# A nanobody against a DUF4166 domain-containing protein, one step at a time

The target is a DUF4166 domain-containing protein from Methylomicrobium, and the binder is a nanobody; each residue number is a simple count along the chain shown.

Target sequence: MQWVLGAEWEALPLAIRSHYAISDPEESTLVTGSMIIDYPDWLRPALKLLRLGKALVDLKGGPMTVEVKKWRGEDSSVLCWHRHVQADDGRRCVFPSRMVSRRAHELVEYVGMGFGIRLRVHVEEGRLVYRSNGHLLKLGAVTLPIPDSLLLGRAVISEEALSDDSFLLRFEIVHPLWGRTYSYGGVFKITR

Starting nanobody sequence: QVQLQESGGGLVQPGGSLRLSCAASGRISSINIMSWFRQAPGKEREFVATAFSSGGPTFYADSVQGRFTVSRDNAKNTVYLQMNSLKPEDTAVYYCAILILDRGGTLSRYWGQGTQVTVSS

The structures here are computational models, and whether a substitution strengthens or weakens binding is likewise a computed prediction that no experiment has confirmed.

1. The first step changes the starting nanobody at two places, I31D in CDR1 and T106R in CDR3. The pair is expected to enhance affinity, so both substitutions are carried forward as the reference. The starting nanobody could not be placed on the target with confidence, so there are no reliable earlier contacts to compare. In the new model, Asp31 rests against the target's Ile36 and Gly61, while Arg106 lies along the target's Glu172 and forms a salt bridge with it. The attraction between opposite charges probably helps at position 106, but the two substitutions were not tested apart.

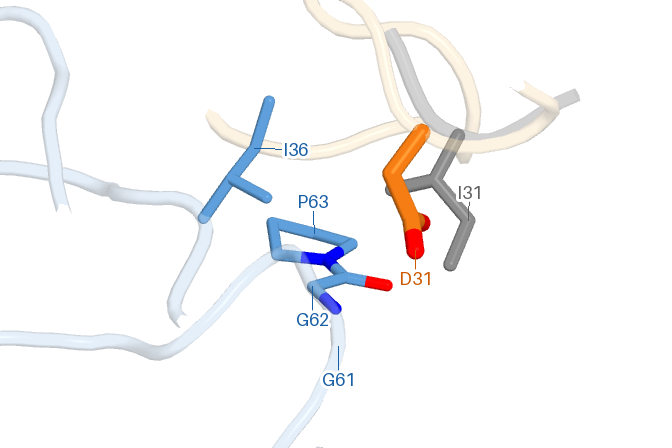
I31D in CDR1, shown with target residues Ile36, Gly61, Gly62 and Pro63; the old side chain is gray, the new one orange and the target blue. Dashes in these pictures mark polar contacts in a single prediction; some don't hold up in repeat predictions, and the text doesn't count them.

2. Next comes R109L, a single substitution near the end of CDR3. It is expected to enhance affinity by a large margin, and Leu109 joins the reference. Arg109 had a salt bridge with the target's Glu160 and lay against Leu168, but it also sat close to Arg170, which carries the same charge. Leu109 gives up the salt bridge and keeps the contact with Leu168. A likely reason for the gain is that an apolar side chain suits Leu168 and removes the repulsion from Arg170. Elsewhere, the binder's Ser54 now hydrogen-bonds to the target's Asp88 and Leu107 reaches Ile36, while Asp31 lets go of Ile36.

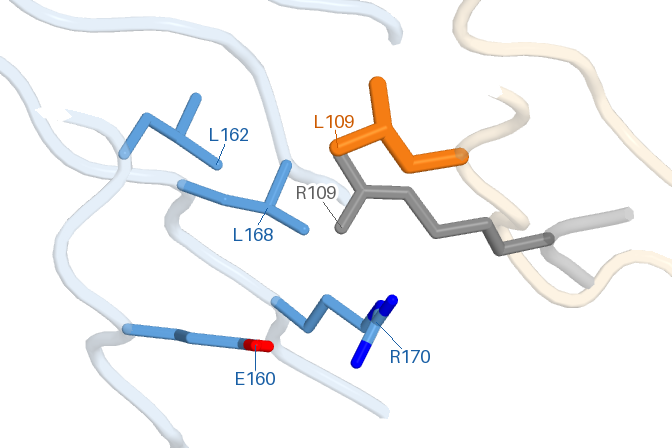
R109L in CDR3, with target residues Glu160, Leu162, Leu168 and Arg170.

3. This step pairs I33L in CDR1 with L101T in CDR3. Together they are expected to reduce affinity greatly, and the reference is unchanged. In the reference, Ile33 touches the target's Ser34, Met35, Ile36 and Pro63; Leu33 keeps only Ser34 and picks up Val187. Leu101 lies against Ile36 and Asp38, whereas Thr101 has no lasting contact with the target. The smaller, more polar threonine probably fills this spot less well, though the pair does not show how much of the loss belongs to either position.

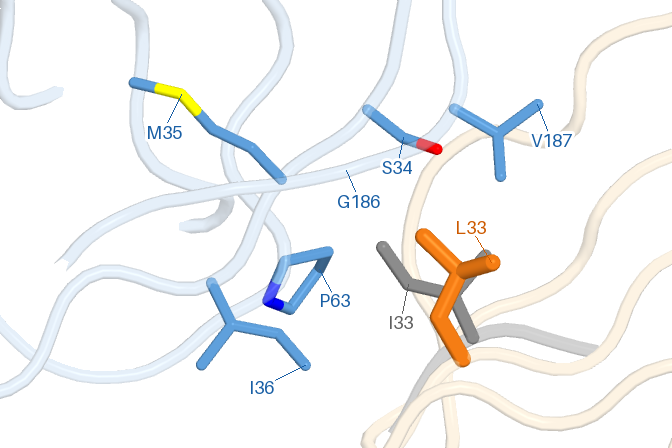
I33L in CDR1, with target residues Ser34, Met35, Ile36, Pro63, Gly186 and Val187.

4. L99P and G105R both fall in CDR3. A large drop in affinity is expected from the combination, so neither is kept. Leu99 had rested on the target's Leu168 and Gly186, and the backbone of Gly105 had hydrogen-bonded to Ser183. With both substitutions, the model no longer places the nanobody reliably, so there are no new contacts to read. Proline restricts the backbone and arginine is far bulkier than glycine; either change could plausibly disturb the loop, and the step cannot separate them.

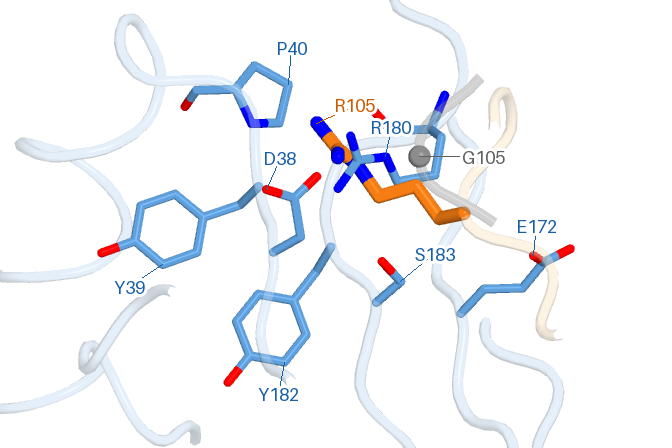
G105R in CDR3, laid onto the earlier design's pose, with target residues Asp38, Tyr39, Pro40, Glu172, Arg180, Tyr182 and Ser183.

5. S35T in CDR1 is combined here with L107I in CDR3. Predicted affinity is essentially unchanged, and the reference stays as it was. Residue 35 only grazes the target's Val187, as serine or as threonine. At 107, isoleucine keeps the contacts with Tyr184 and Gly185 and the backbone hydrogen bond to Arg170, exchanging Ile36 for the side of Arg170. Since both replacements are close in size to the originals, a small effect is unsurprising. Asp31 regains Ile36 but loses Gly62, and Ser54 loses its hydrogen bond to Asp88.

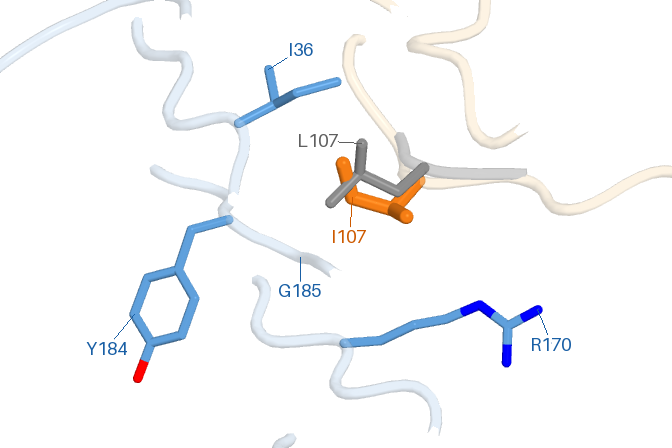
L107I in CDR3, with target residues Ile36, Arg170, Tyr184 and Gly185.

6. I33V in CDR1 and G105A in CDR3 are tried together. The pair is expected to reduce affinity, and the reference holds. Val33 still meets the target's Ser34, Ile36 and Pro63 but no longer Met35, which fits its smaller size. Ala105 touches Arg180, while the backbone hydrogen bond that Gly105 made to Ser183 is gone. The neighboring Arg106 also loses its contact and salt bridge with Glu172. Any of these losses might matter, and the blame cannot be divided between the two substitutions.

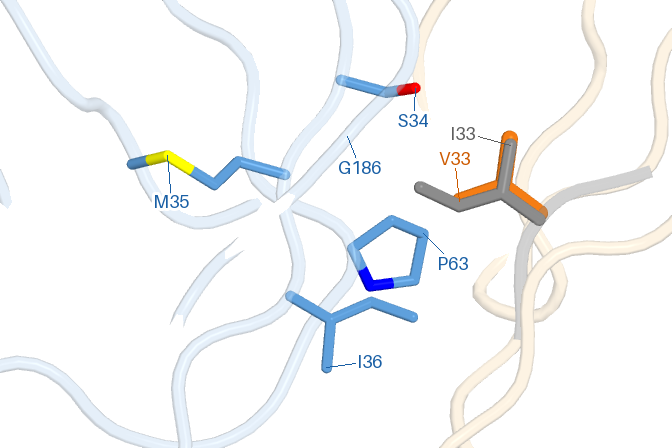
I33V in CDR1, with target residues Ser34, Met35, Ile36, Pro63 and Gly186.

7. S35R is tested alone, in CDR1. It is expected to reduce affinity by a large margin, so Ser35 remains. In the reference, this serine makes only a slight contact with the target's Val187. Once arginine replaces it, the model has no dependable placement of the nanobody on the target. A long, charged side chain is probably a poor match for a spot beside an apolar valine. Because nothing else changed, the predicted loss can be assigned to this substitution.

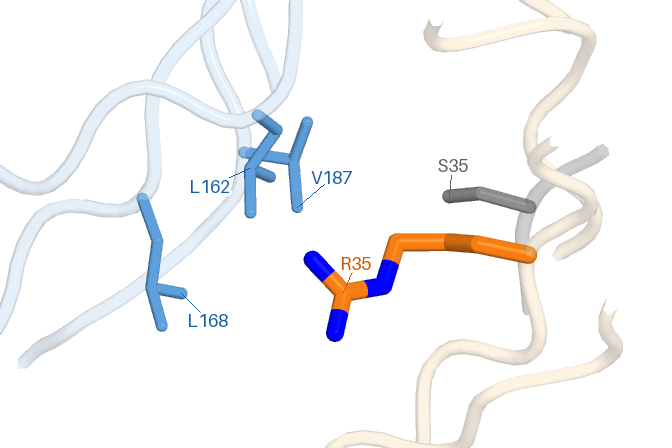
S35R in CDR1, with target residues Leu162, Leu168 and Val187.

8. Two CDR3 leucines change in this step, through L99F and L109I. Affinity is expected to fall greatly, and both leucines stay in the reference. Phe99 holds on to the target's Leu168 but loses Gly186, and Ile109 still touches Leu168. Other contacts disappear: the binder's Phe47 leaves Ser166, the backbone of Tyr60 loses its hydrogen bond to Lys189, and Arg106 no longer lies against Glu172. The new shapes may shift how the nanobody sits, but the contacts at the two positions do not by themselves explain so large a loss.

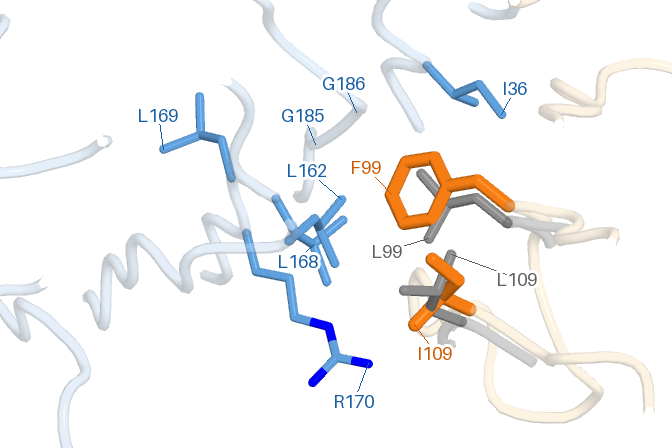
L99F and L109I in CDR3, with target residues including Ile36, Leu162, Leu168, Arg170 and Gly186.

9. L101D and L107Q place two polar side chains in CDR3. The result is expected to be a large reduction in affinity, and the reference is kept. Leu101 had touched the target's Ile36 and Asp38; Asp101 loses Ile36 and sits near Asp38, where two negative charges probably repel each other. Gln107 fares better on paper, keeping Tyr184, Gly185 and the backbone hydrogen bond to Arg170, and its side chain adds hydrogen bonds to Ser183 and the backbone of Gly185. Those additions do not rescue the pair.

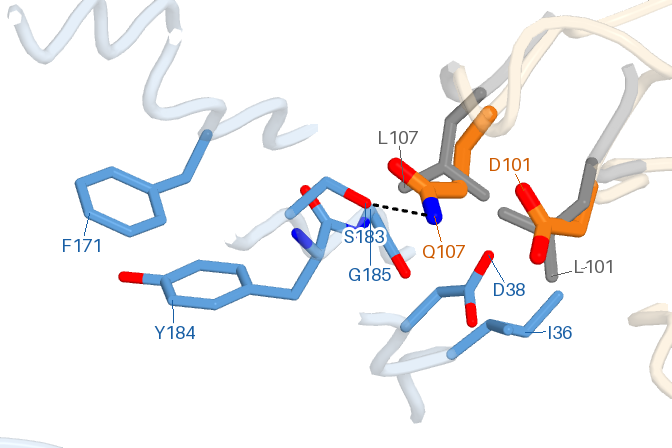
L107Q and L101D in CDR3, with target residues Ile36, Asp38, Phe171, Ser183, Tyr184 and Gly185.

10. The same two positions change again, now as L101Y and L107H. This pair too is expected to reduce affinity, though by less than the last, and it is set aside. Tyr101 keeps both target contacts, Ile36 and Asp38. The side chain of His107 hydrogen-bonds to the backbones of Ile36 and Gly185, and the residue still touches Tyr184. Meanwhile, Arg106 loses Glu172 and ends up near Arg180, another positive charge. That exchange of attraction for repulsion may account for part of the loss.

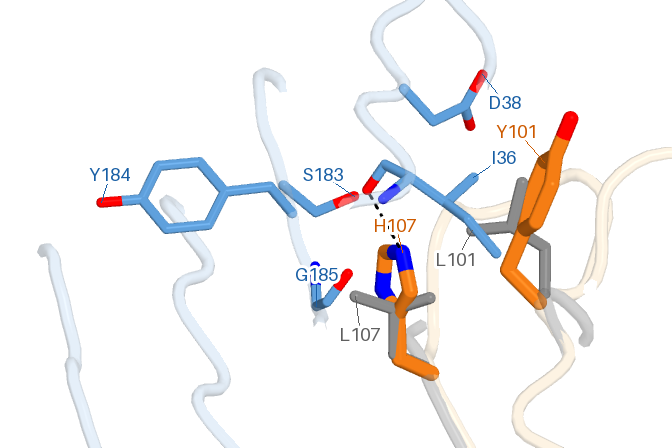
L107H and L101Y in CDR3, with target residues Ile36, Asp38, Ser183, Tyr184 and Gly185.

11. G104E is a single substitution in CDR3. No clear change in affinity is expected, so Gly104 stays. Both residues have only a marginal contact with the target's Arg180. Glutamate could in principle attract arginine, but the model shows no salt bridge, which fits the flat result. Leu107 gains a contact with Arg170, apparently with little consequence.

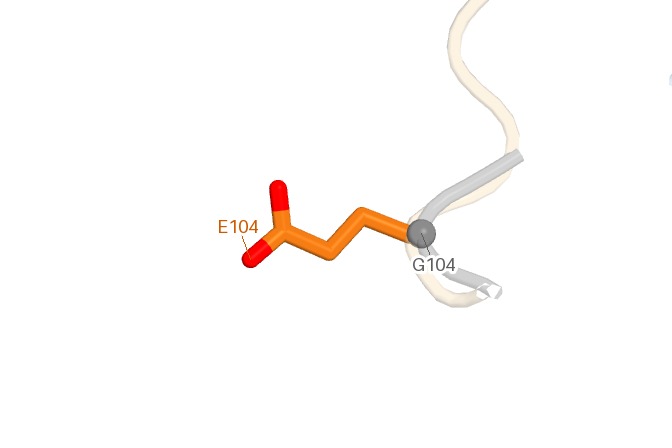
G104E in CDR3, where no target residue lies close enough to be drawn.

12. S54E in CDR2 is joined by R106Y in CDR3. Predicted affinity stays about level, and neither substitution is adopted. Ser54 had hydrogen-bonded to the target's Asp88, while Glu54 has no steady contact. Tyr106 loses the salt bridge with Glu172 but still touches that residue and adds Val174 and Arg180. The broader contact of the aromatic ring may make up for the lost charge pairing. Elsewhere, Phe52 loses Met64 and Tyr60 loses its backbone hydrogen bond to Lys189, while Leu107 gains a backbone hydrogen bond to Glu172.

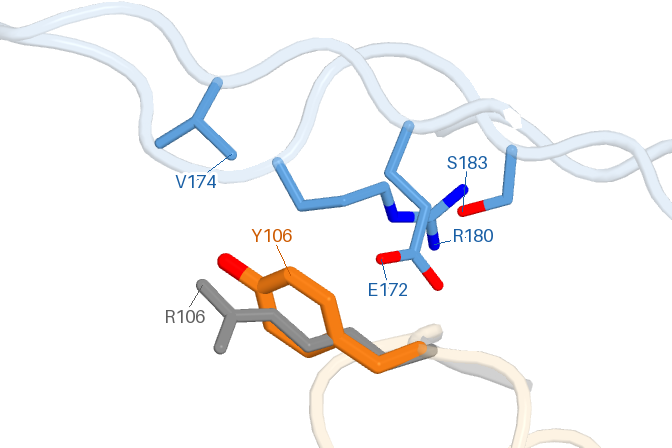
R106Y in CDR3, with target residues Glu172, Val174, Arg180 and Ser183.

13. S35R returns, this time with S54P in CDR2. The combination is expected to reduce affinity greatly, and the reference is unchanged. As with S35R alone, the nanobody loses its reliable placement, so the contact at Val187 and the hydrogen bond from Ser54 to Asp88 have no readable replacements. Proline's side chain cannot form that hydrogen bond. Still, S35R was already expected to be very damaging by itself, so this step says little about S54P.

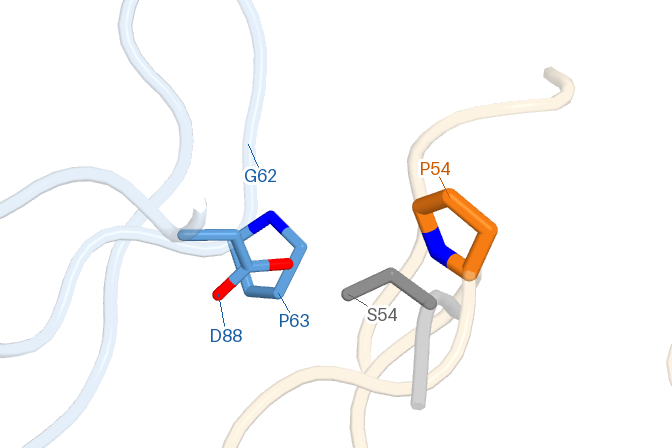
S54P in CDR2, with target residues Gly62, Pro63 and Asp88.

14. P57G in CDR2 and L109F in CDR3 are introduced together. They are expected to enhance affinity, and both enter the reference. Pro57 had only brushed the target's Thr65; Gly57 forms a backbone hydrogen bond to Ser34. Leu109 had met Leu168, and Phe109 now covers Leu162 as well, probably because its larger apolar ring reaches both leucines. Phe52 also resettles, leaving Ser34 and Met64 for Ile36 and Gly62. Which substitution contributes more is unknown.

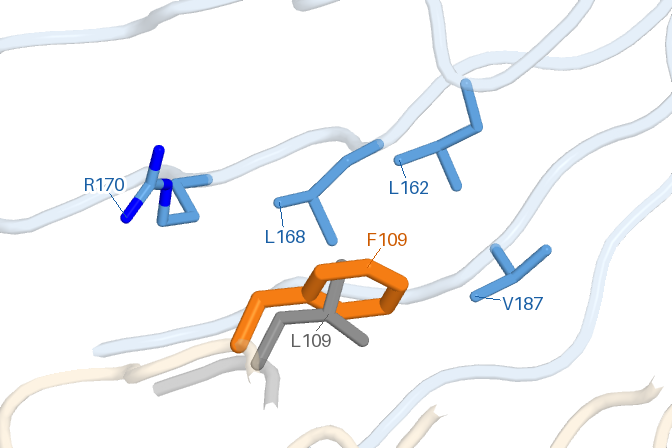
L109F in CDR3, with target residues Leu162, Leu168, Arg170 and Val187.

15. G104T revisits position 104 in CDR3, against the updated reference. Affinity is expected to remain much the same, and glycine is retained. Thr104, like Gly104, only skims the target's Arg180. Leu99 picks up a contact with Ile36, without a clear benefit. The position seems too far from the target for a modest change in size to matter much.

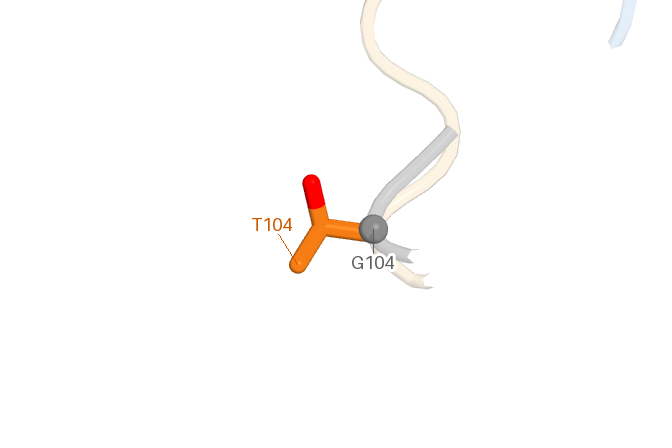
G104T in CDR3, where no target residue lies close enough to be drawn.

16. F52M in CDR2 is tested with R106Y in CDR3. No clear difference in affinity is expected, and the reference stands. Phe52 had touched the target's Ile36, Gly62 and Pro63; Met52 keeps Pro63 and turns to Ser34, Met64 and Thr65. Tyr106 again gives up the salt bridge but contacts Glu172, Val174 and Arg180. Methionine is also apolar, which may be why it can stand in here, although two opposing effects could also cancel.

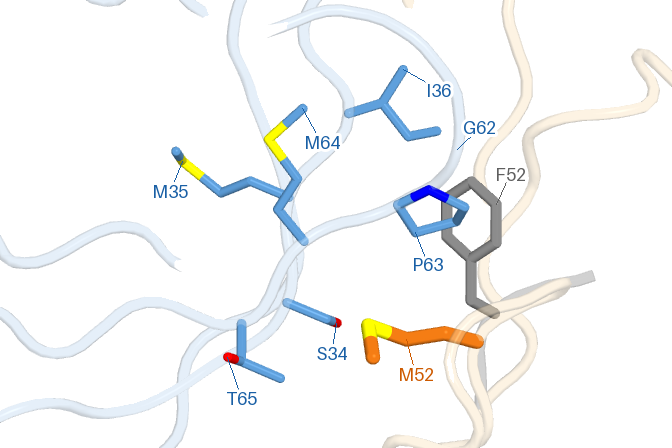
F52M in CDR2, with target residues Ser34, Met35, Ile36, Gly62, Pro63, Met64 and Thr65.

17. F59D in CDR2 and G105W in CDR3 form the next pair. They are expected to reduce affinity, and neither is kept. Phe59 had lain against the target's Gly33 and Ser34; Asp59 instead forms a salt bridge with Lys189, but the binder's Asp62 loses its own bridge to that lysine. Trp105 keeps the backbone hydrogen bond to Ser183 and adds contacts with Asp38, Tyr39, Pro40 and Arg180. The charge gained at 59 is thus probably offset at 62, and the extra tryptophan contacts do not prevent the predicted loss.

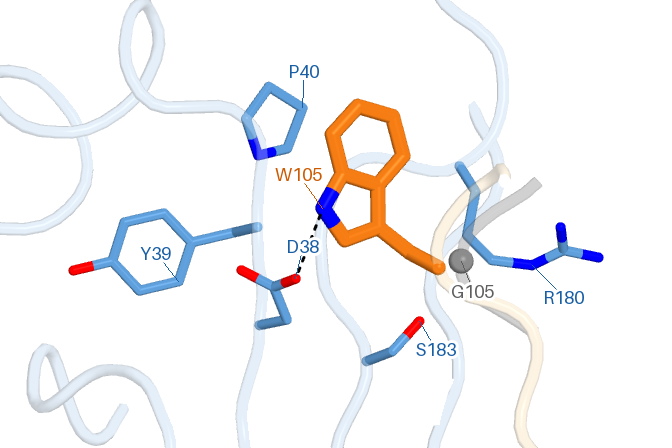
G105W in CDR3, with target residues Asp38, Tyr39, Pro40, Arg180 and Ser183.

18. F52W in CDR2 is combined with L107V in CDR3. The pair is expected to reduce affinity, so the reference keeps Phe52 and Leu107. Trp52 holds Pro63 but leaves Ile36 and Gly62 for Ser34, Met64 and Thr65. Val107 still touches Arg170 and Tyr184 and adds Gly185, while its backbone hydrogen bond moves from Glu172 to Arg170. Nearby, Phe59 loses Ser34 and Tyr60 loses its backbone hydrogen bond to Lys189. The bulkier tryptophan may crowd these neighbors, but the pairing leaves that open.

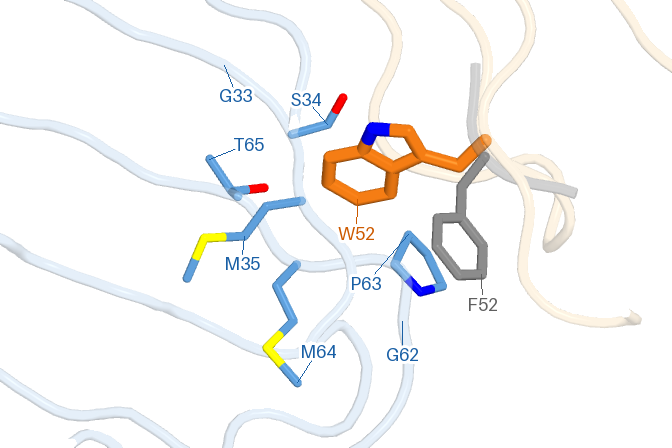
F52W in CDR2, with target residues Gly33, Ser34, Met35, Gly62, Pro63, Met64 and Thr65.

The best design overall is the reference from step 14, which carries I31D, P57G, T106R and R109F relative to the start. Its predicted affinity is far better than that of the starting nanobody.

Final nanobody sequence: QVQLQESGGGLVQPGGSLRLSCAASGRISSDNIMSWFRQAPGKEREFVATAFSSGGGTFYADSVQGRFTVSRDNAKNTVYLQMNSLKPEDTAVYYCAILILDRGGRLSFYWGQGTQVTVSS

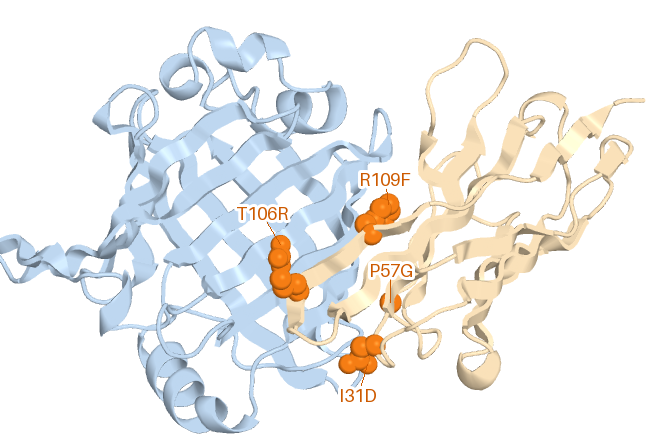
The whole final complex, with the target in pale blue, the nanobody in pale orange and the side chains that differ from the start as orange spheres.

What this target wants, according to the predictions, is first an apolar side chain at binder position 109, facing the target's Leu162 and Leu168. Replacing arginine with leucine there is favored on its own evidence; phenylalanine is favored too, though it arrived with P57G. Around the target's Ile36, the predictions favor keeping Ile33 and Leu101, since every replacement tried came in a losing pair. Leu99, beside Leu168 and Gly186, has the same record. Phe52 suits Ile36 and Pro63; methionine appears tolerable, while tryptophan appeared only in a losing pair.

Polar contacts frame this apolar center. Arginine at 106 can pair with the target's Glu172, but tyrosine seems a workable alternative. Asp62 already serves Lys189, so a second acid at 59 gains little. Glycine is the safer choice at 105, and position 107 appears to accept isoleucine, whereas valine, glutamine and histidine there all came in losing pairs.

The clearest thing to avoid is arginine at 35, where a small residue is favored. An acid at 101, facing the target's Asp38, also looks unwise, although it was never tested alone. Position 104 matters little to the predictions, so effort is better spent elsewhere.